Designing a minibinder against an Aquimarina DUF922 protein

A tryptophan on a beta strand, with an aromatic neighbour two places away on either side, marks the binding site on this target, a DUF922 domain-containing protein from Aquimarina. All structures here, and the effects of all sequence changes, are computed rather than measured.

Target sequence: MRVFAFLLFFSIQLVAQNNENSTKKRVTYSQQPKLTWESFKGFMPSNTDFAASVNTGIGFKWSYSTNQNKIDLQYEVESYVQPYFSWVDENEKDVELLKHEQLHFDITELFARKFRKRLDEYEFGRNIRKAMQKIHGDIEFERIQMQEAYDSETAHSKNEEQQLIWELKIAKLLKDFEAYSE

Starting binder, 64 residues: MKKRIIKVAKEFKEKYAGDDDVEIEVEYEKDGDDEKLYIEFFFADPLDAIEFEDAILEVIEEEE

Modelled complex:
Amino acid sequence: MRVFAFLLFFSIQLVAQNNENSTKKRVTYSQQPKLTWESFKGFMPSNTDFAASVNTGIGFKWSYSTNQNKIDLQYEVESYVQPYFSWVDENEKDVELLKHEQLHFDITELFARKFRKRLDEYEFGRNIRKAMQKIHGDIEFERIQMQEAYDSETAHSKNEEQQLIWELKIAKLLKDFEAYSE
Amino acid sequence: MKKRIIKVAKEFKEKYAGDDDVEIEVEYEKDGDDEKLYIEFFFADPLDAIEFEDAILEVIEEEE
Repeated sequence: MRVFAFLLFFSIQLVAQNNENSTKKRVTYSQQPKLTWESFKGFMPSNTDFAASVNTGIGFKWSYSTNQNKIDLQYEVESYVQPYFSWVDENEKDVELLKHEQLHFDITELFARKFRKRLDEYEFGRNIRKAMQKIHGDIEFERIQMQEAYDSETAHSKNEEQQLIWELKIAKLLKDFEAYSE
Repeated sequence: MKKRIIKVAKEFKEKYAGDDDVEIEVEYEKDGDDEKLYIEFFFADPLDAIEFEDAILEVIEEEE
């Protein structure tokens, strides 16, 4: 009875937490770094040759807090997935497809870390808007290029040997930029 | 100060109404005698984030 009650309590907490994330427009890498098929809530396009698509991006969060009269005026660079713009063919769900989509999100986080690094290295005080625009543009261009190379080299999840090579490459790069994780 | 910050937040919320690249989250928590209000803005475009920060800084400077 006591063990049964603890298991039920633990399961209820886990379900409640997942439900909060499952209705969000954006779920950040720091909130939930591992995708599940609950991350894919969008409608599958009728004219696609692909089994899945994950919509990821880099954005900027600003916050205001009245706790202890503290004001947080700094924005934070975040990588995120958009579940309602991500989709999967229900008949094609499997572990290897999920690994492929996961790496799209891992690549987006890599470039969020690169963005944070370039912001830290930038000398503030002069024309911050132009500098920010350039850094953002460069990061997004580089991210898109890597995402396209990843899909091309893995044949959109169909080349498992290349998938493993890319997984190891990105894991190393994420470790190299670990200081810029959130 | 809080009322003016909330006014700026409402103006930005209205300005970006219907824009999927902007999101406002309001979180309210009661912790004993303290009430916590969090307002978070998400911007996909960093220039919008800078514009919002500038608007908030202007309120803070005027309230000194």

The binder's second strand pairs with the target's strand, joining binder L37, I39, F41 and F43 to target T66, Y64, W62 and F60 through backbone hydrogen bonds. Its second helix lies against target W62, L73, R129 and M132. Each variant is made from and compared with the running best, initially this design.

What do E35P, D45G, E53I and L57A do together? Prediction: binding is reduced, and the starting design stays. Binder E53 and L57 originally rest on target W62 and L73. The variant cannot be placed reliably, so contacts cannot identify the cause.

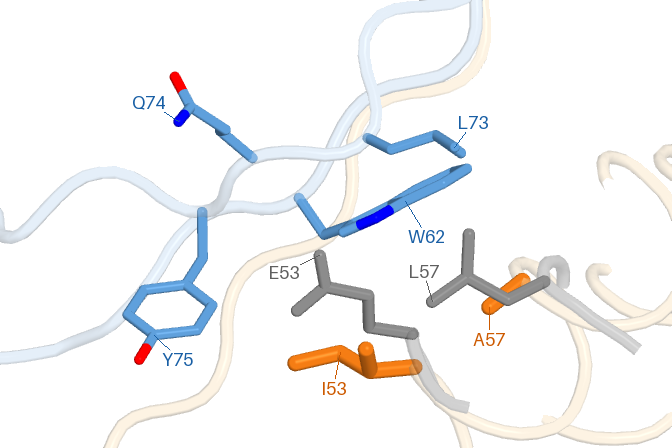
E53I and L57A laid onto the earlier pose near target W62 and L73, with old side chains gray, new ones orange and target residues blue. Each close-up shows one of several predicted models, with close polar atoms joined by dashes; the text counts only contacts that most of the models share.

How does a variant with V22L, L37M, F42E and I56V fare? Prediction: it greatly underperforms in silico and is dropped. No dependable pose emerges. Glutamate may be a poor replacement for binder F42, whose ring lies against target R26, G59 and Y80, but its effect is not isolated.

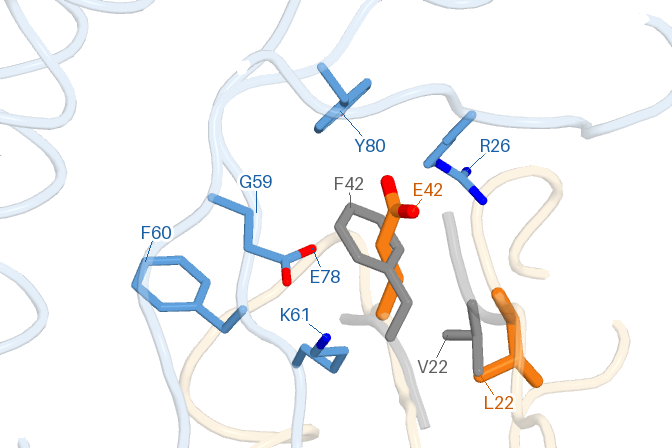
F42E and V22L laid onto the earlier pose, with target R26, E78 and Y80.

What follows from D20P and F52M? Prediction: binding is greatly improved, making this the running best. Binder residue 20 gives up a salt bridge to target K25, keeps its backbone hydrogen bond to R26, and adds one to Q82 along with contact with F85. Binder residue 52 loses contact with target W62. Proline may help by stiffening the loop, though either substitution could be responsible.

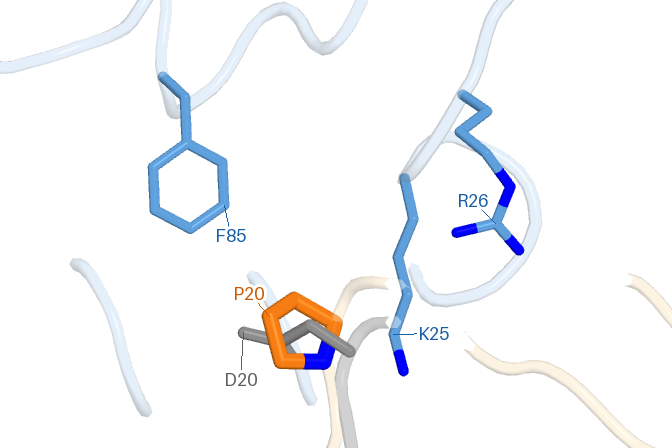
D20P beside target K25, R26 and F85.

What about E40Q, P46L, E53S and D54Y? Prediction: they sharply diminish binding and are discarded. Binder L46 reaches target F115, but the pose shifts and the other substitutions remove salt bridges to target K61 and R129 and a hydrogen bond to W62. Extra packing apparently fails to replace these polar links.

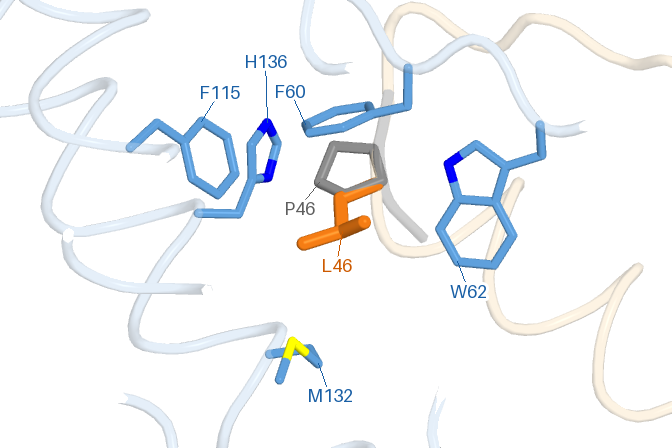
P46L among target F60, F115, M132 and H136.

How do E35D and F43W affect the design? Prediction: they strongly impair binding, so neither is kept. Binder E35 only grazes target T66, while F43 pairs with target F60 through its backbone. A bulkier tryptophan might disturb that pairing, but there is no trustworthy pose to check.

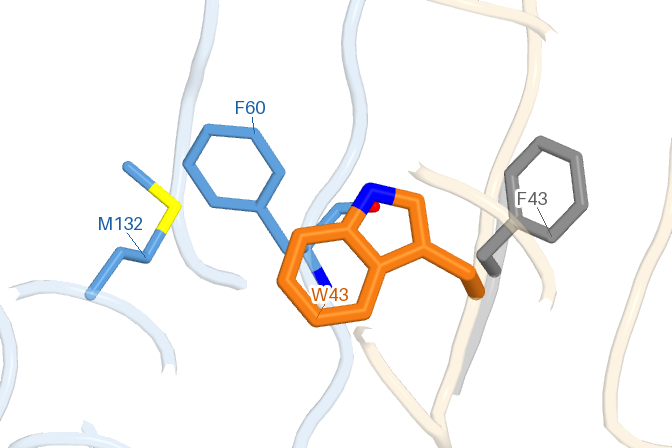
F43W with target F60 and M132.

What happens with E40I and F43N? Prediction: binding is much reduced, and the running best stands. The variant's placement is uncertain. Isoleucine cannot reproduce binder E40's salt bridge to target K61, and asparagine, a weaker strand former, may unsettle the pairing with target F60.

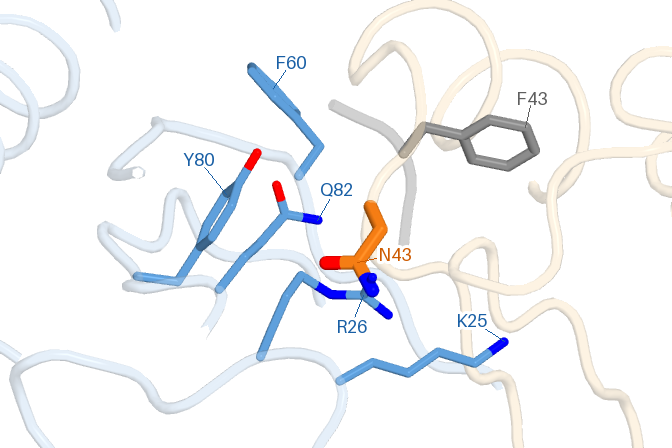
F43N laid onto the earlier pose, with target R26, F60 and Y80.

What does F41A do alone? Prediction: it improves binding and joins the running best. Alanine retains both the backbone pairing and the contact with target W62, while binder I39 and M52 now touch that tryptophan and the backbone of binder A49 hydrogen bonds to it. Removing the ring probably lets the binder close around it.

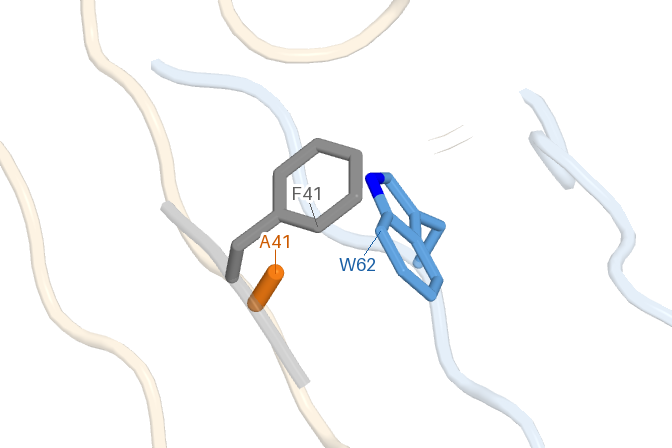
F41A next to target W62.

How does the pair V22E and P46E perform? Prediction: it underperforms by a wide margin in silico and is set aside. Binder V22 has no lasting target contact, whereas P46 faces a largely nonpolar patch around target F60. With no reliable pose, one can only infer that charge upsets this patch or the binder's own fold.

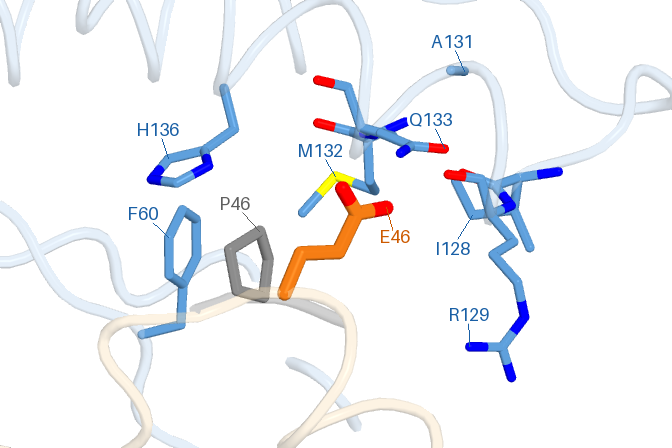
P46E laid onto the earlier pose near target F60, M132 and H136.

What comes of P20I, A44R, P46E and L57I? Prediction: binding is severely diminished, and none is retained. In the running best, binder P20 meets target Q82 and F85, and binder A44 skims the surface near target Y80. This variant also lacks a convincing placement, adding suspicion to P46E without isolating it.

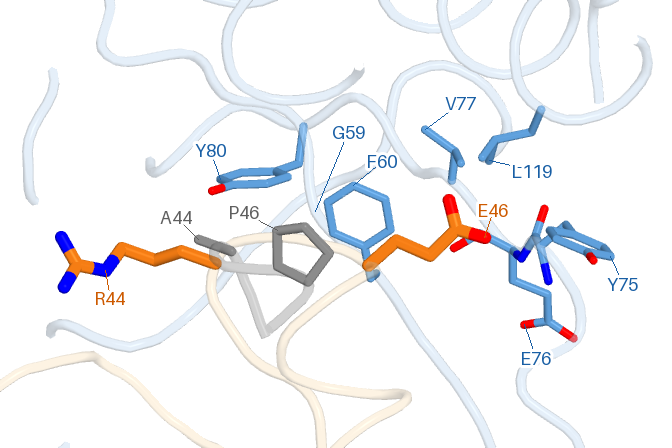
P46E and A44R laid onto the earlier pose, with target G59, F60 and Y80.

What is the effect of D19E, P20Y, A41Y and E51Y? Prediction: they greatly impair binding and are left behind. The binder docks differently, with Y41 meeting target F60 and H136 instead of pairing with W62, and binder residue 20 losing its bond to target Q82. This fits the idea that binder position 41 has little room for a ring.

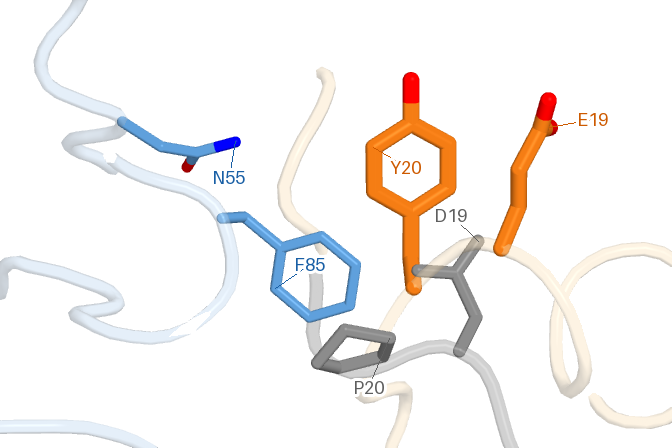
P20Y and D19E near target N55 and F85, with the old binder laid onto the new pose.

How do F42Y, L47G, E53M and E58K fare? Prediction: the variant far outperforms the running best in silico and replaces it. In a shifted pose, binder Y42 hydrogen bonds to target R26 and E78, polar partners suited to its new hydroxyl. Where binder E53 touches target L73, the flexible, nonpolar M53 also reaches target F60, W62, Y75 and M132. Binder G47 gives up leucine's contacts with target R129 and Q133, while binder K58 gains contact with R129. Binder D21 also forms a salt bridge with target R26. The tyrosine and methionine are plausible contributors, but neither is tested alone.

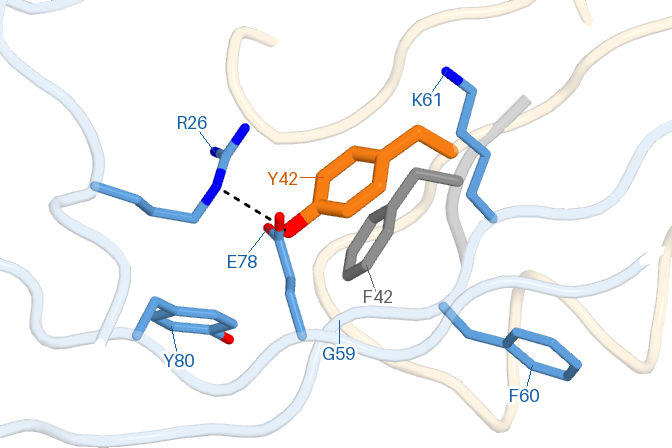
F42Y among target R26, K61, E78 and Y80.

What does D21G do by itself? Prediction: binding is reduced, so aspartate stays. Glycine loses the salt bridge to target R26 and hardly reaches that residue. The charge pair therefore seems useful, although added loop flexibility could also matter.

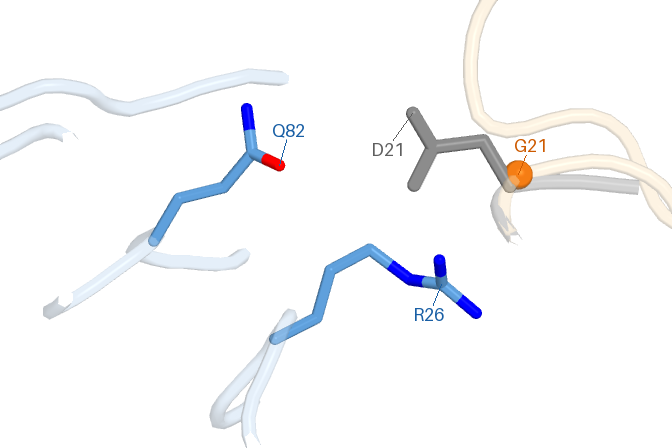
D21G with target R26 and Q82.

What about L37I with E40N? Prediction: the pair markedly diminishes binding and is dropped. Binder I37 keeps its backbone bonds to target T66 and adds contact with Y64, but binder N40 loses the salt bridge and packing with target K61. Several other contacts vanish, including that of binder M53 with target F60.

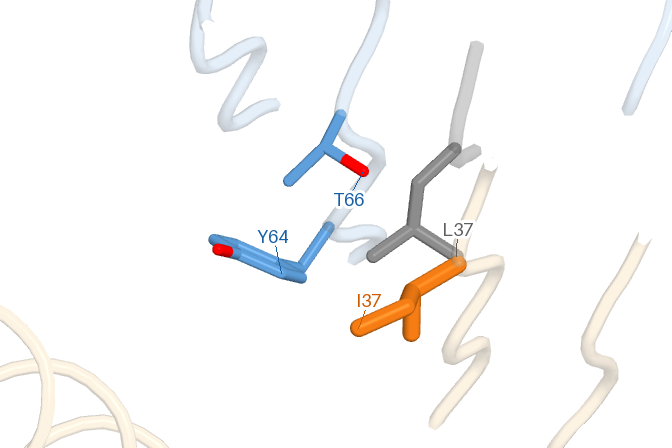
L37I beside target Y64 and T66.

And L37I with P46A? Prediction: binding is essentially unchanged, and the running best stays. Binder I37 behaves as before, pointing to E40N as the likelier cause of the previous drop. Binder A46 loses target F115 and H136 but gains a backbone hydrogen bond with I58, perhaps an even trade.

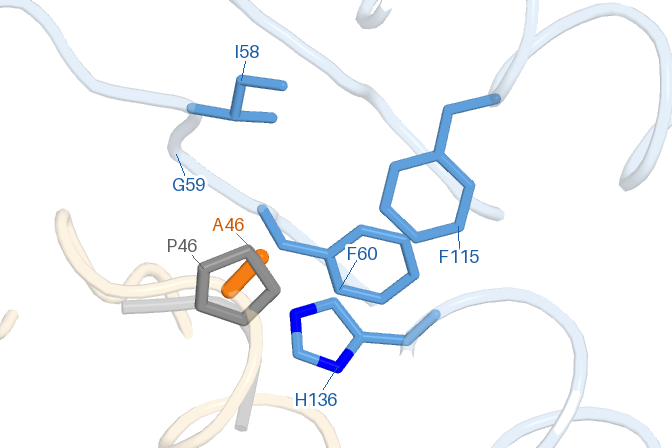
P46A with target I58, F60, F115 and H136.

What results from A44P and L57F? Prediction: binding is about the same, and neither is carried forward. Binder P44 preserves alanine's contacts with target Y80. Binder F57 extends beyond target R129 to Y64, L73, F124 and I128, and the contacts do not explain why this brings no benefit.

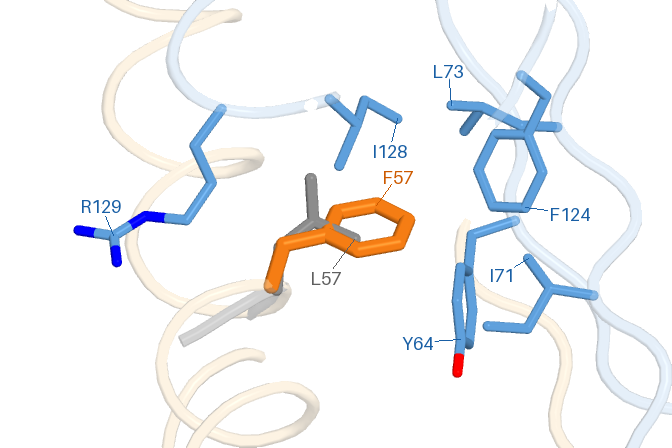
L57F among target Y64, L73, F124, I128 and R129.

How does a variant with E40S, F43A, A44L and P46F compare? Prediction: it heavily underperforms in silico and is discarded. Binder A43 still pairs with target F60, and binder F46 reaches target M132 and Q133. However, binder positions 40 and 21 lose their salt bridges to target K61 and R26, although binder E23 picks up the latter. The loss at position 40 echoes earlier variants, but the blame may be shared.

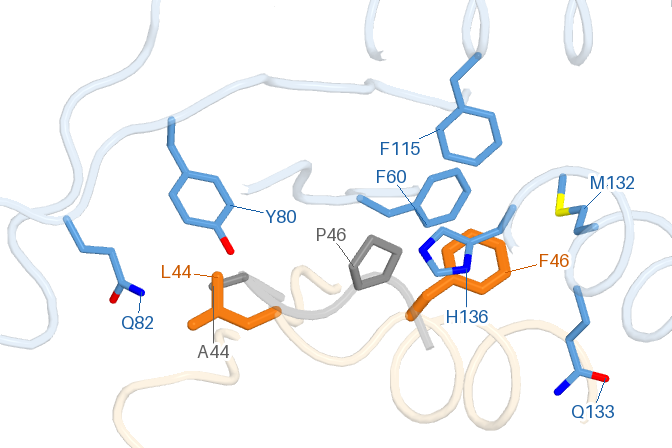
P46F and A44L with target F60, Y80, M132 and H136.

The best design overall carries D20P, F41A, F42Y, L47G, F52M, E53M and E58K, and its predicted binding is greatly improved over the start.

Final sequence: MKKRIIKVAKEFKEKYAGDPDVEIEVEYEKDGDDEKLYIEAYFADPGDAIEMMDAILKVIEEEE

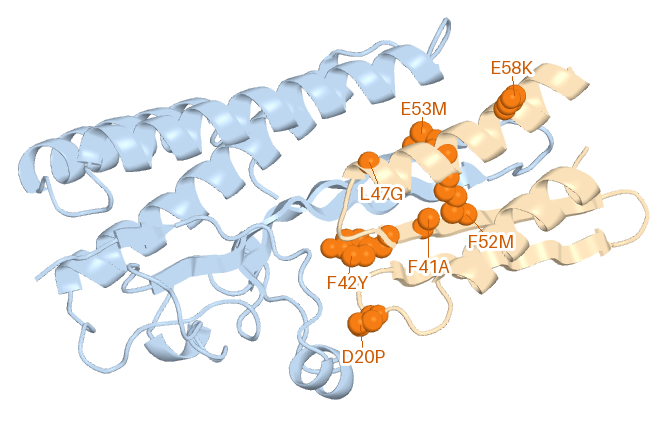
The final complex, with the target pale blue, the binder pale orange and side chains that differ from the start as orange spheres.

The predictions favor a binder that pairs its backbone with the target's strand through positions 37, 39, 41 and 43. Single substitutions support a small alanine at 41, beside target W62, and an aspartate at 21, opposite target R26. Grouped substitutions suggest proline at 20, glutamate at 40 for target K61, tyrosine at 42 for target R26 and E78, and methionine at 53 for the hydrophobic surface around target W62. Binder position 46 appears to suit a compact, nonpolar proline or alanine, while acidic residues at 54 and 61 complement target R129.

The predictions argue against a ring at binder position 41 and against removing the negative charge at 21 or 40. More tentatively, they disfavor charge or bulk at 46 and replacing phenylalanine at 43, changes seen only alongside others.